# Fitting an antibody Fv to a bacterial beta-hydroxylase domain

The starting design is an antibody Fv, made of heavy-chain (HC) and light-chain (LC) variable domains, with no reliably modelled position on its target. That target is a bacterial aspartyl/asparaginyl beta-hydroxylase domain-containing protein, possibly just one domain of it. Every structure here, and every gain, loss or lack of change, is computed rather than measured.

Target sequence: IRDNAPNLMFSRLRPQTHIPPHHGMTNTRLVVHLPLIVPEGCWFRVGNDTRPWIEGQAWVFDDSILHEAMNPTAQDRVILMWDVWNP

Starting design: VH: QVQLKESGPGLVAPSQSLSITCTVSGFSHKYYSDNWVRQPPGKGLEWLGMIKWNGKKYYNSALKSRLSISKDNSKSQVFLKMNSLHTDDTARYYCARDLFGIFSYWGQGTTLTVSS VL: DIQMTQSPASLSASVGETVTITCRASGNIGIALAWYQQKQGKSPQLLVYYANSLADGVPSRFSGSGSGTQYSLKINSLQPEDFGSYYCQHTYSYPYTFGGGTKLEIK

Structure prediction before any mutation:
Amino acid sequence: IRDNAPNLMFSRLRPQTHIPPHHGMTNTRLVVHLPLIVPEGCWFRVGNDTRPWIEGQAWVFDDSILHEAMNPTAQDRVILMWDVWNP
Amino acid sequence: QVQLKESGPGLVAPSQSLSITCTVSGFSHKYYSDNWVRQPPGKGLEWLGMIKWNGKKYYNSALKSRLSISKDNSKSQVFLKMNSLHTDDTARYYCARDLFGIFSYWGQGTTLTVSS
Amino acid sequence: DIQMTQSPASLSASVGETVTITCRASGNIGIALAWYQQKQGKSPQLLVYYANSLADGVPSRFSGSGSGTQYSLKINSLQPEDFGSYYCQHTYSYPYTFGGGTKLEIK
Repeated sequence: IRDNAPNLMFSRLRPQTHIPPHHGMTNTRLVVHLPLIVPEGCWFRVGNDTRPWIEGQAWVFDDSILHEAMNPTAQDRVILMWDVWNP
Repeated sequence: QVQLKESGPGLVAPSQSLSITCTVSGFSHKYYSDNWVRQPPGKGLEWLGMIKWNGKKYYNSALKSRLSISKDNSKSQVFLKMNSLHTDDTARYYCARDLFGIFSYWGQGTTLTVSS
Repeated sequence: DIQMTQSPASLSASVGETVTITCRASGNIGIALAWYQQKQGKSPQLLVYYANSLADGVPSRFSGSGSGTQYSLKINSLQPEDFGSYYCQHTYSYPYTFGGGTKLEIK
């Protein structure tokens, strides 16, 4: 068992906000997004895989792969976000 | 490799109806929309309408009474229908596929001439 | 509906020059603005999305800027392959609309 949960935070993406393509420095972590409030139209891309956040459906990705996010709506997008070790 | 190809009648008389088909191949994304865009000779681009991955449809406000967009996912085809054609509808008609408003994939276009 | 007013309608320039094309939106579209290039006889191709992000494979001499209602596409050090037509488009709300276009010709 593991009782060392990584940092868990709420992540708010404000209206009309684009996080341009970027990646992390190492491949030692995986990042989890658990969408809580997602206005229709918000999207996330990891490599060549672009999807909407779907409320309640977690998405796990390798932070070292190029990723990009957009909230094109007039409302906040809110997810729970944390990282785990990349074995 | 992603390819979009429009096919249509080429020449149609005024007052008749247009039907154009866009056939898509090589595309593996799920969350996309299909758009129709036209360009009259020597003029600019005009967005006609779209059908989203979830089936919702939106149309150019000035043309919506004459337009219908539909799709057949089993054949990877998208359809544009336009009624009551005028000579002003002479244009090159493109299909374009977007991921969340970013039109990265365009067909070659097909020319429609509306003439008696 | 939001209308895009693009200027100039046409522009002549020499290879090596720097040009700027502008678009104005009739209402606030934030950063939901794209630029397309269309060479004669060809389909449009994406250059810039979300006002200032370059599409893959687009040379760094292209840059987009602006937010709200005012947007620009700048082309530094024009090359022979840059001549053609340019269109802005918003995707803030439906219907989507294009600007009227700018034809860039060699002087």

Numbering runs sequentially along each chain, not by an antibody scheme. Residues marked HC or LC belong to the binder, and unmarked ones to the target. Each step mutates the parent, the best design so far.

## 1. LC 53 and 94

LC Ser53→Trp in CDR-L2 and LC Tyr94→Arg in CDR-L3 are together predicted to boost binding. A defined pose appears, with the tryptophan against His18 and Met70 and the arginine salt-bridged to Glu40. A broad ring suits those strand residues and a positive charge suits the acidic loop, though their contributions cannot be separated. This design becomes the parent.

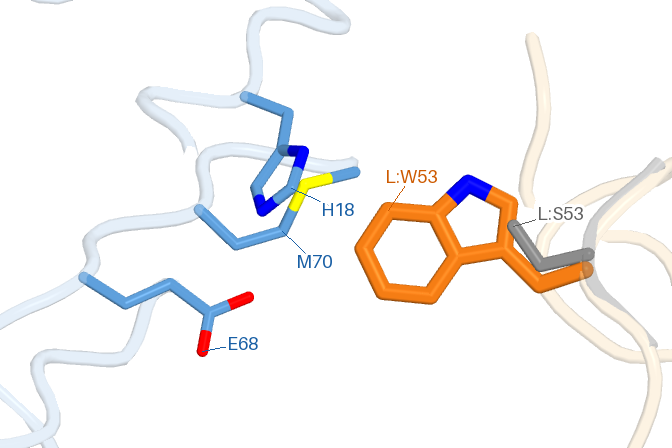
LC Ser53→Trp near His18, Glu68 and Met70, with the old binder overlaid on the new pose, the old side chain gray, the new one orange and target residues blue. These views use one predicted model apiece and draw its polar contacts as dashes; the description keeps to bonds found in a majority of the models.

## 2. HC 31 and 52, LC 30 and 92

HC Tyr31→Phe, HC Lys52→Gln, LC Gly30→Ile and LC Tyr92→Phe are expected to hurt, leaving the pose uncertain. In the parent, HC Tyr31 (CDR-H1) rests on Arg51 and Pro52, LC Gly30 (CDR-L1) grazes Gln16, and LC Tyr92 meets Ala74. HC Lys52 (CDR-H2) forms a salt bridge with Glu40 that uncharged glutamine cannot make, one plausible cause.

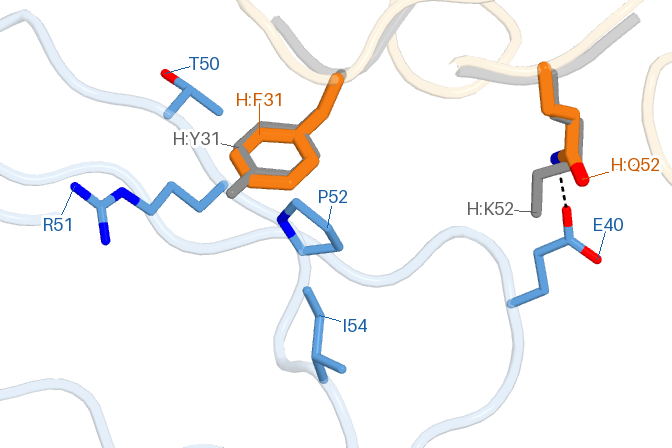
HC Tyr31→Phe and HC Lys52→Gln near Glu40, Arg51 and Pro52.

## 3. HC 31 and LC 30

HC Tyr31→Arg with LC Gly30→Lys is predicted to diminish binding sharply, and no dependable pose remains. The first mutation replaces the ring on Arg51 and Pro52 with a charge that Arg51 could repel. The second adds a long side chain near Gln16.

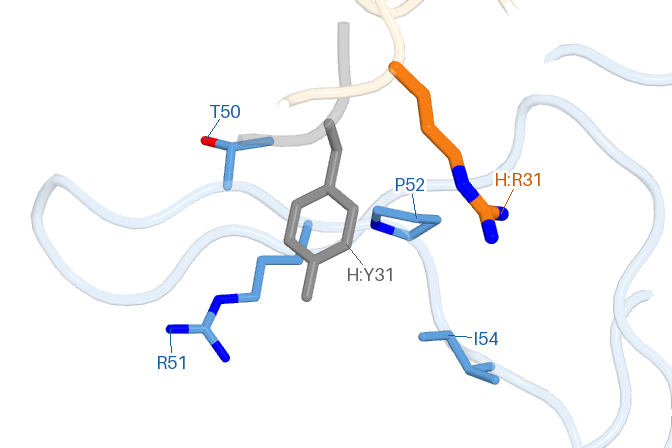
HC Tyr31→Arg beside Thr50, Arg51, Pro52 and Ile54.

## 4. HC 53 and 100, LC 30 and 94

The combination of HC Trp53→Phe, HC Phe100→Tyr, LC Gly30→Glu and LC Arg94→Glu is predicted to be strongly deleterious. The Fv can no longer be placed reliably. In the parent, HC Trp53 touches Ile54, while HC Phe100 in CDR-H3 nestles against Trp43, Thr50, Arg51 and Pro52, where a hydroxyl may not fit. Reversing the charge at LC 94, which faces Glu40, is another suspect.

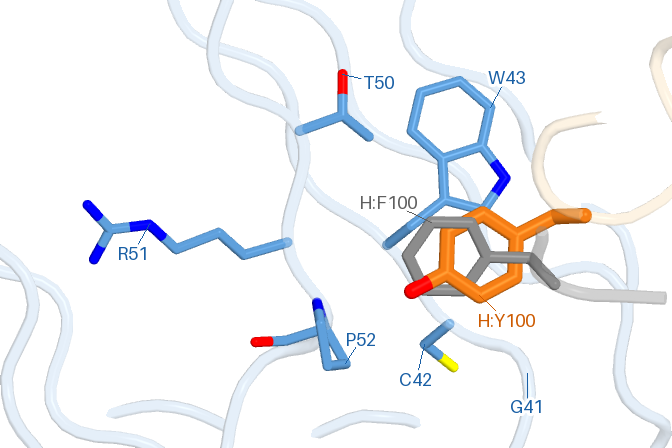
HC Phe100→Tyr among Trp43, Thr50, Arg51 and Pro52.

## 5. LC 53 and 92

LC Trp53→Leu plus LC Tyr92→Val is predicted to be neutral. The leucine loses the tryptophan's contacts with His18 and Met70, while the valine touches Thr73 in place of Ala74. Either these changes offset each other or the tryptophan is dispensable in this setting. The parent stays.

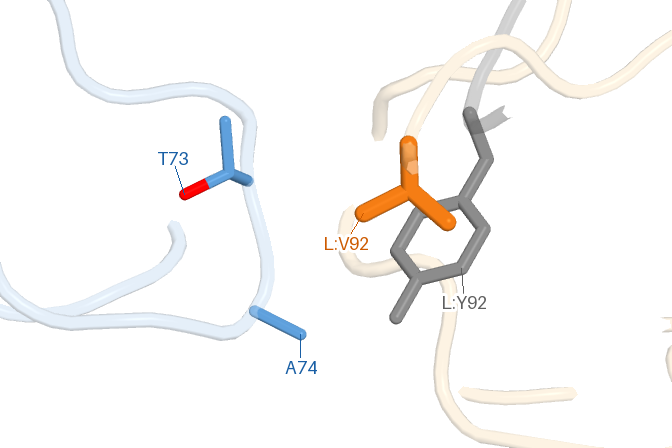
LC Tyr92→Val beside Thr73 and Ala74.

## 6. HC 53 and 100, LC 30 and 92

HC Trp53→Tyr, HC Phe100→Gly, LC Gly30→Arg and LC Tyr92→Leu are expected to hurt badly, with no clear pose surviving. Glycine at HC 100 removes the whole ring that lay against Trp43 and its neighbours. That is a likely culprit, although the residues facing Ile54, Gln16 and Ala74 change too.

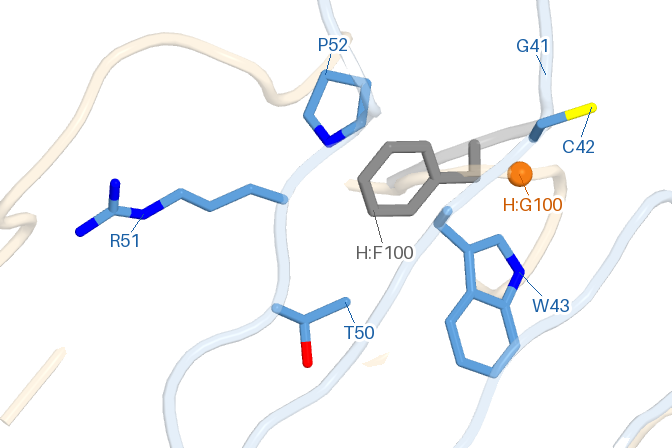
HC Phe100→Gly among Trp43, Thr50, Arg51 and Pro52.

## 7. LC 30 and 31

LC Gly30→Asp and LC Ile31→Phe leave predicted binding about unchanged. The pose shifts: the aspartate reaches Ala74, and the phenylalanine touches Gln16 and Ala74 where isoleucine touched Gln16, Met70 and Pro72. LC Tyr50 trades its Trp43 hydrogen bond and Met70 contact for a bond to the Glu40 backbone and packing on Gly41. HC Tyr31 gains Ile54, while LC Tyr92 leaves Ala74. Gains and losses seem to cancel, and the parent is kept.

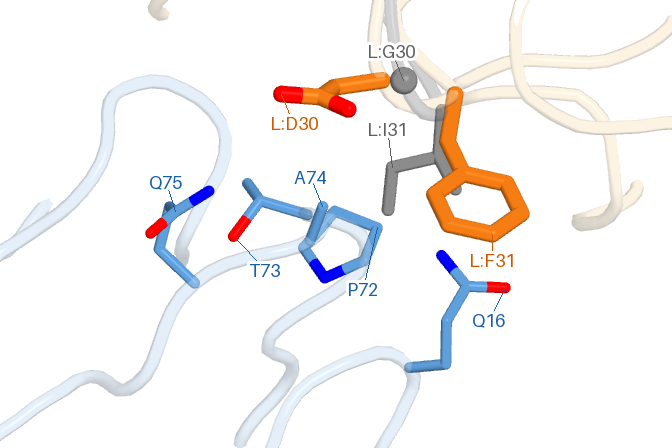
LC Ile31→Phe and LC Gly30→Asp near Gln16, Pro72 and Ala74, with the old binder overlaid on the new pose.

## 8. HC 53 and LC 32

HC Trp53→Tyr together with LC Ala32→Arg is expected to help. Where alanine only brushed Pro72, arginine lies against it and hydrogen-bonds to the Glu40 backbone, spanning two target loops. The tyrosine merely skims Pro52 and Ile54, and LC Tyr92 loosens from Ala74. The arginine is the likelier contributor, though it is not tested alone. Both mutations pass into the new parent.

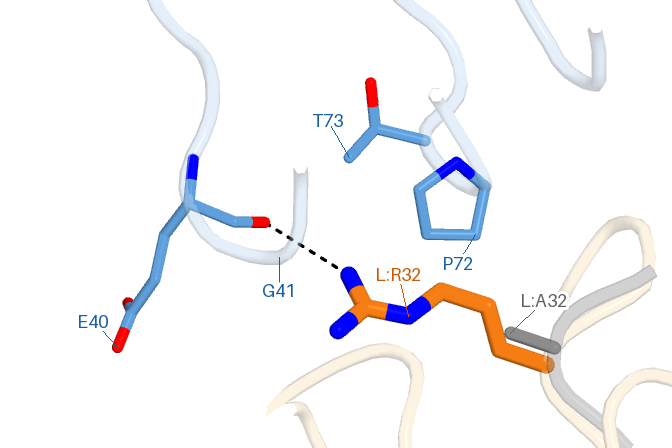
LC Ala32→Arg near Glu40, Gly41, Pro72 and Thr73.

## 9. LC 92 and 94

LC Tyr92→Glu with LC Arg94→Lys is predicted to diminish binding greatly. The Fv adopts a different pose in which neither residue holds a contact, so the Glu40 salt bridge from LC 94 is gone. Lysine may lack arginine's reach, or the new glutamate may disfavor approach to an acidic loop.

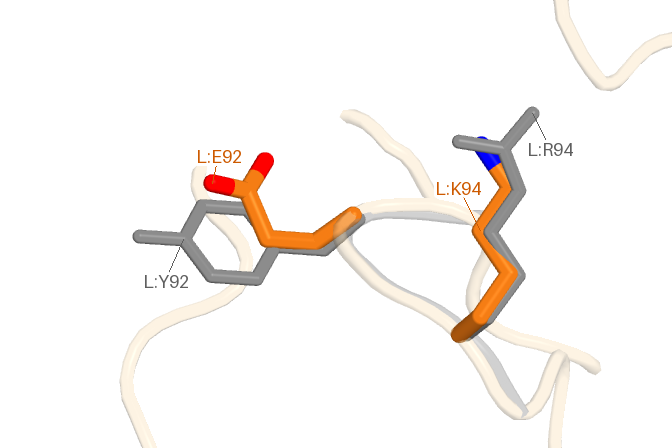
LC Arg94→Lys and LC Tyr92→Glu, with the old binder overlaid on the new pose and no target residue close enough to draw.

## 10. LC 53 and 94

LC Trp53→Tyr and LC Arg94→Tyr are predicted to be highly deleterious. Yet contacts persist: LC Tyr53 hydrogen-bonds to His18 and still touches Met70, LC Tyr94 hydrogen-bonds to Glu40, and LC Tyr92 regains Ala74. An uncharged hydrogen bond may be a poor substitute for the salt bridge, and the smaller ring at LC 53 may also cost something.

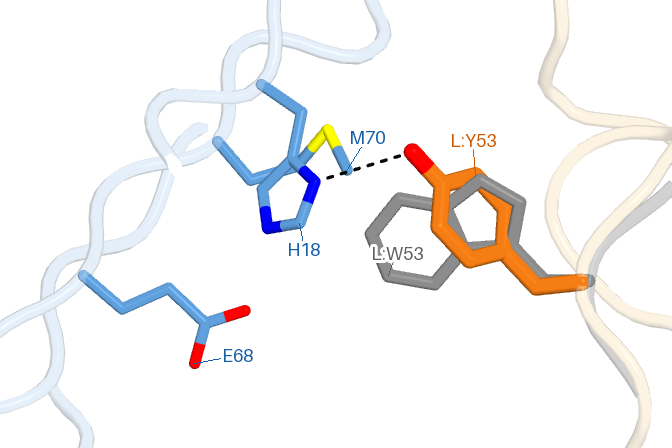
LC Trp53→Tyr beside His18, Glu68 and Met70.

## 11. HC 32, 58, 101 and 102

HC Tyr32→Phe, HC Tyr58→His, HC Gly101→Asn and HC Ile102→Lys are predicted to boost binding substantially. None of these positions, spread over the three HC loops, touches the target steadily before or after. Elsewhere, LC Arg32 adds a contact with Thr73, which hardly explains so large a change. An indirect effect on loop shape is possible. All four are carried into the new parent.

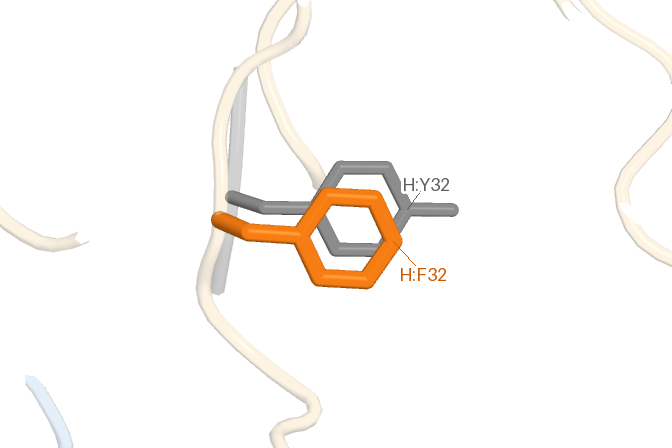
HC Tyr32→Phe, with no target residue close enough to draw.

## 12. HC 101 and LC 53

HC Asn101→Gly paired with LC Trp53→Tyr is expected to hurt severely, and the pose becomes indeterminate. The parent's LC Trp53 covers His18, Trp43 and Met70, a patch that tyrosine may fill less well. HC Asn101 has no stable target contact, but restoring glycine could loosen the loop carrying HC Phe100.

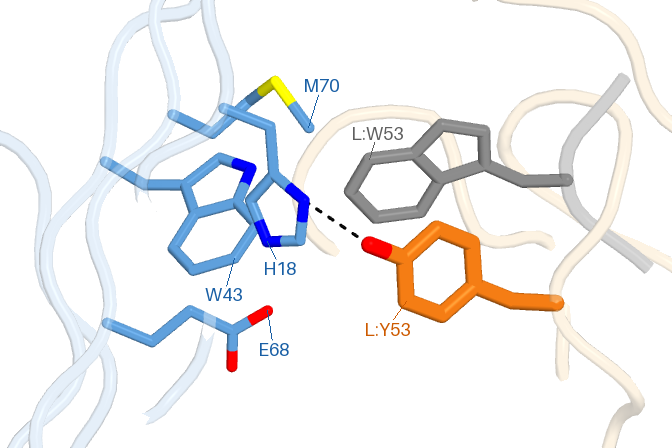
LC Trp53→Tyr near His18, Trp43, Glu68 and Met70.

## 13. HC 31 and LC 30

For HC Tyr31→Glu with LC Gly30→Leu, the prediction is strongly deleterious, without a trustworthy pose. Glutamate might seem a natural partner for Arg51, but it gives up the flat ring lying on Arg51 and Pro52. The leucine could also crowd the area near Gln16.

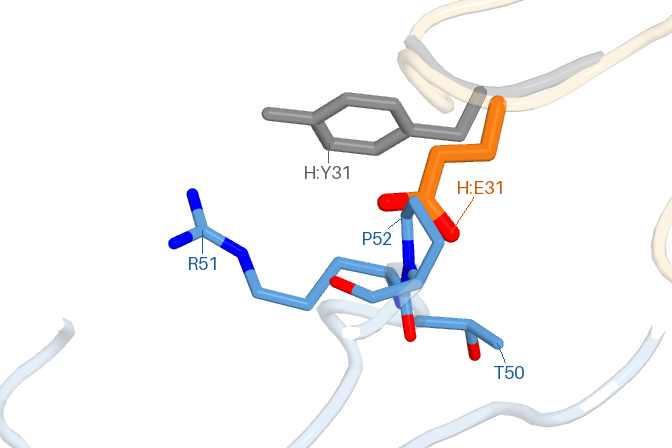
HC Tyr31→Glu near Thr50, Arg51 and Pro52, with the variant overlaid on the parent's pose.

## 14. HC 31 and 53

HC Tyr31→Asp and HC Tyr53→Phe are predicted to diminish binding markedly, again leaving no settled pose. HC Tyr53 has only glancing contact with Pro52 and Ile54, so suspicion falls mainly on HC 31. As in step 13, an acid seems unable to replace the tyrosine's packing.

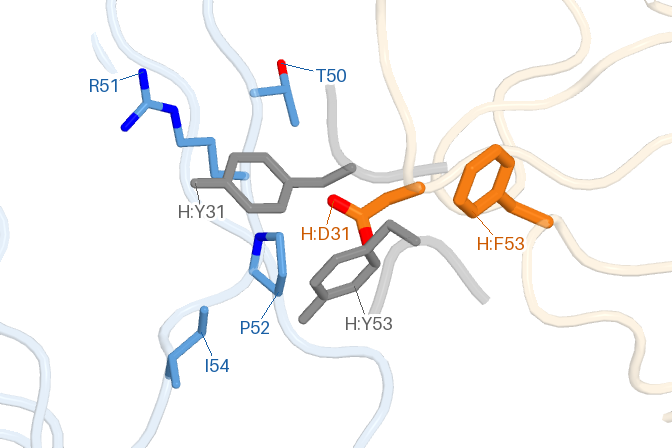
HC Tyr31→Asp and HC Tyr53→Phe near Arg51, Pro52 and Ile54.

## 15. LC 32 and 94

LC Arg32→Leu plus LC Arg94→Tyr is expected to hurt. The leucine keeps Pro72 but loses Thr73 and the hydrogen bond to the Glu40 backbone. The tyrosine packs against Glu40 and hydrogen-bonds to it, in place of the salt bridge. Removing two positive charges around this glutamate plausibly accounts for the decline.

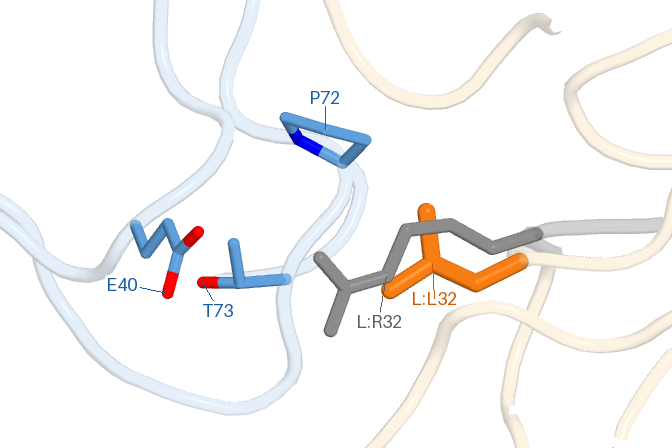
LC Arg32→Leu near Glu40, Pro72 and Thr73.

## 16. HC 57 and 58, LC 53 and 94

HC Lys57→Glu, HC His58→Tyr, LC Trp53→Phe and LC Arg94→Tyr are predicted to be deleterious. Neither HC position contacts the target consistently, before or after. The phenylalanine retains His18 and Met70 but misses Trp43, and LC Tyr94 scarcely reaches Glu40. Either LC loss could contribute, and the parent stands.

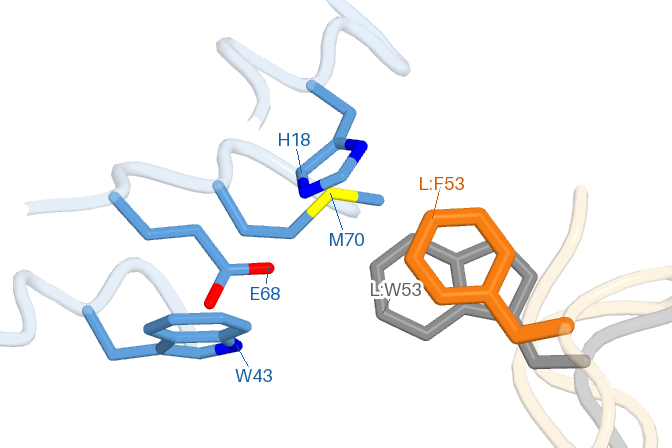
LC Trp53→Phe near His18, Trp43, Glu68 and Met70.

## The resulting design and what the target favors

The best design comes from step 11 and also carries the mutations of steps 1 and 8. It has a well-defined modelled interface and is predicted to bind far better than the start.

Final design: VH: QVQLKESGPGLVAPSQSLSITCTVSGFSHKYFSDNWVRQPPGKGLEWLGMIKYNGKKHYNSALKSRLSISKDNSKSQVFLKMNSLHTDDTARYYCARDLFNKFSYWGQGTTLTVSS VL: DIQMTQSPASLSASVGETVTITCRASGNIGIRLAWYQQKQGKSPQLLVYYANWLADGVPSRFSGSGSGTQYSLKINSLQPEDFGSYYCQHTYSRPYTFGGGTKLEIK

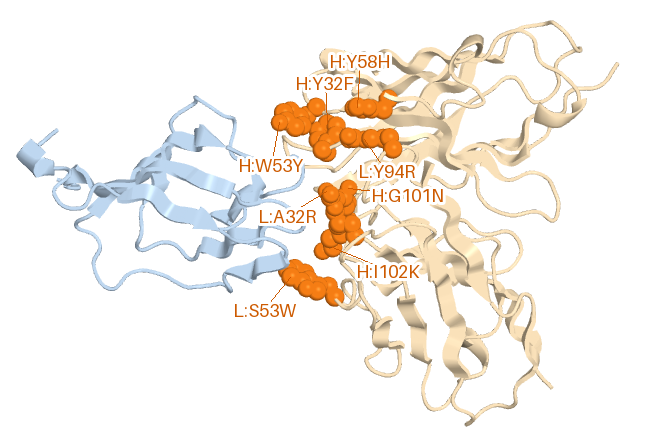
The whole final complex, with the target pale blue, the binder pale orange and side chains that differ from the start as orange spheres.

Because mutations always come in groups, single-position preferences are inferences. The predictions favor positive, hydrogen-bonding side chains around Glu40: HC Lys52 and LC Arg94 form salt bridges to it, while LC Arg32 bonds to its backbone and lies along Pro72 and Thr73.

They also favor aromatic rings on the neighbouring surface. HC Phe100 covers Gly41, Trp43 and Thr50 through Pro52, and HC Tyr31 rests on Arg51 and Pro52. LC Tyr50 hydrogen-bonds to Trp43 and touches Met70 and Pro72, while aliphatic LC Ile31 meets Gln16 and Pro72. LC Trp53 spans His18, Trp43 and Met70, although one variant with leucine there is neutral. The four HC mutations of step 11 are worth keeping as a set, despite making no steady contact.

The predictions argue against removing the positive charges near Glu40, even by swapping LC Arg94 for lysine, and against replacing HC Tyr31 or HC Phe100. Long or bulky side chains at LC 30 also call for caution, since they appear only in designs expected to bind worse.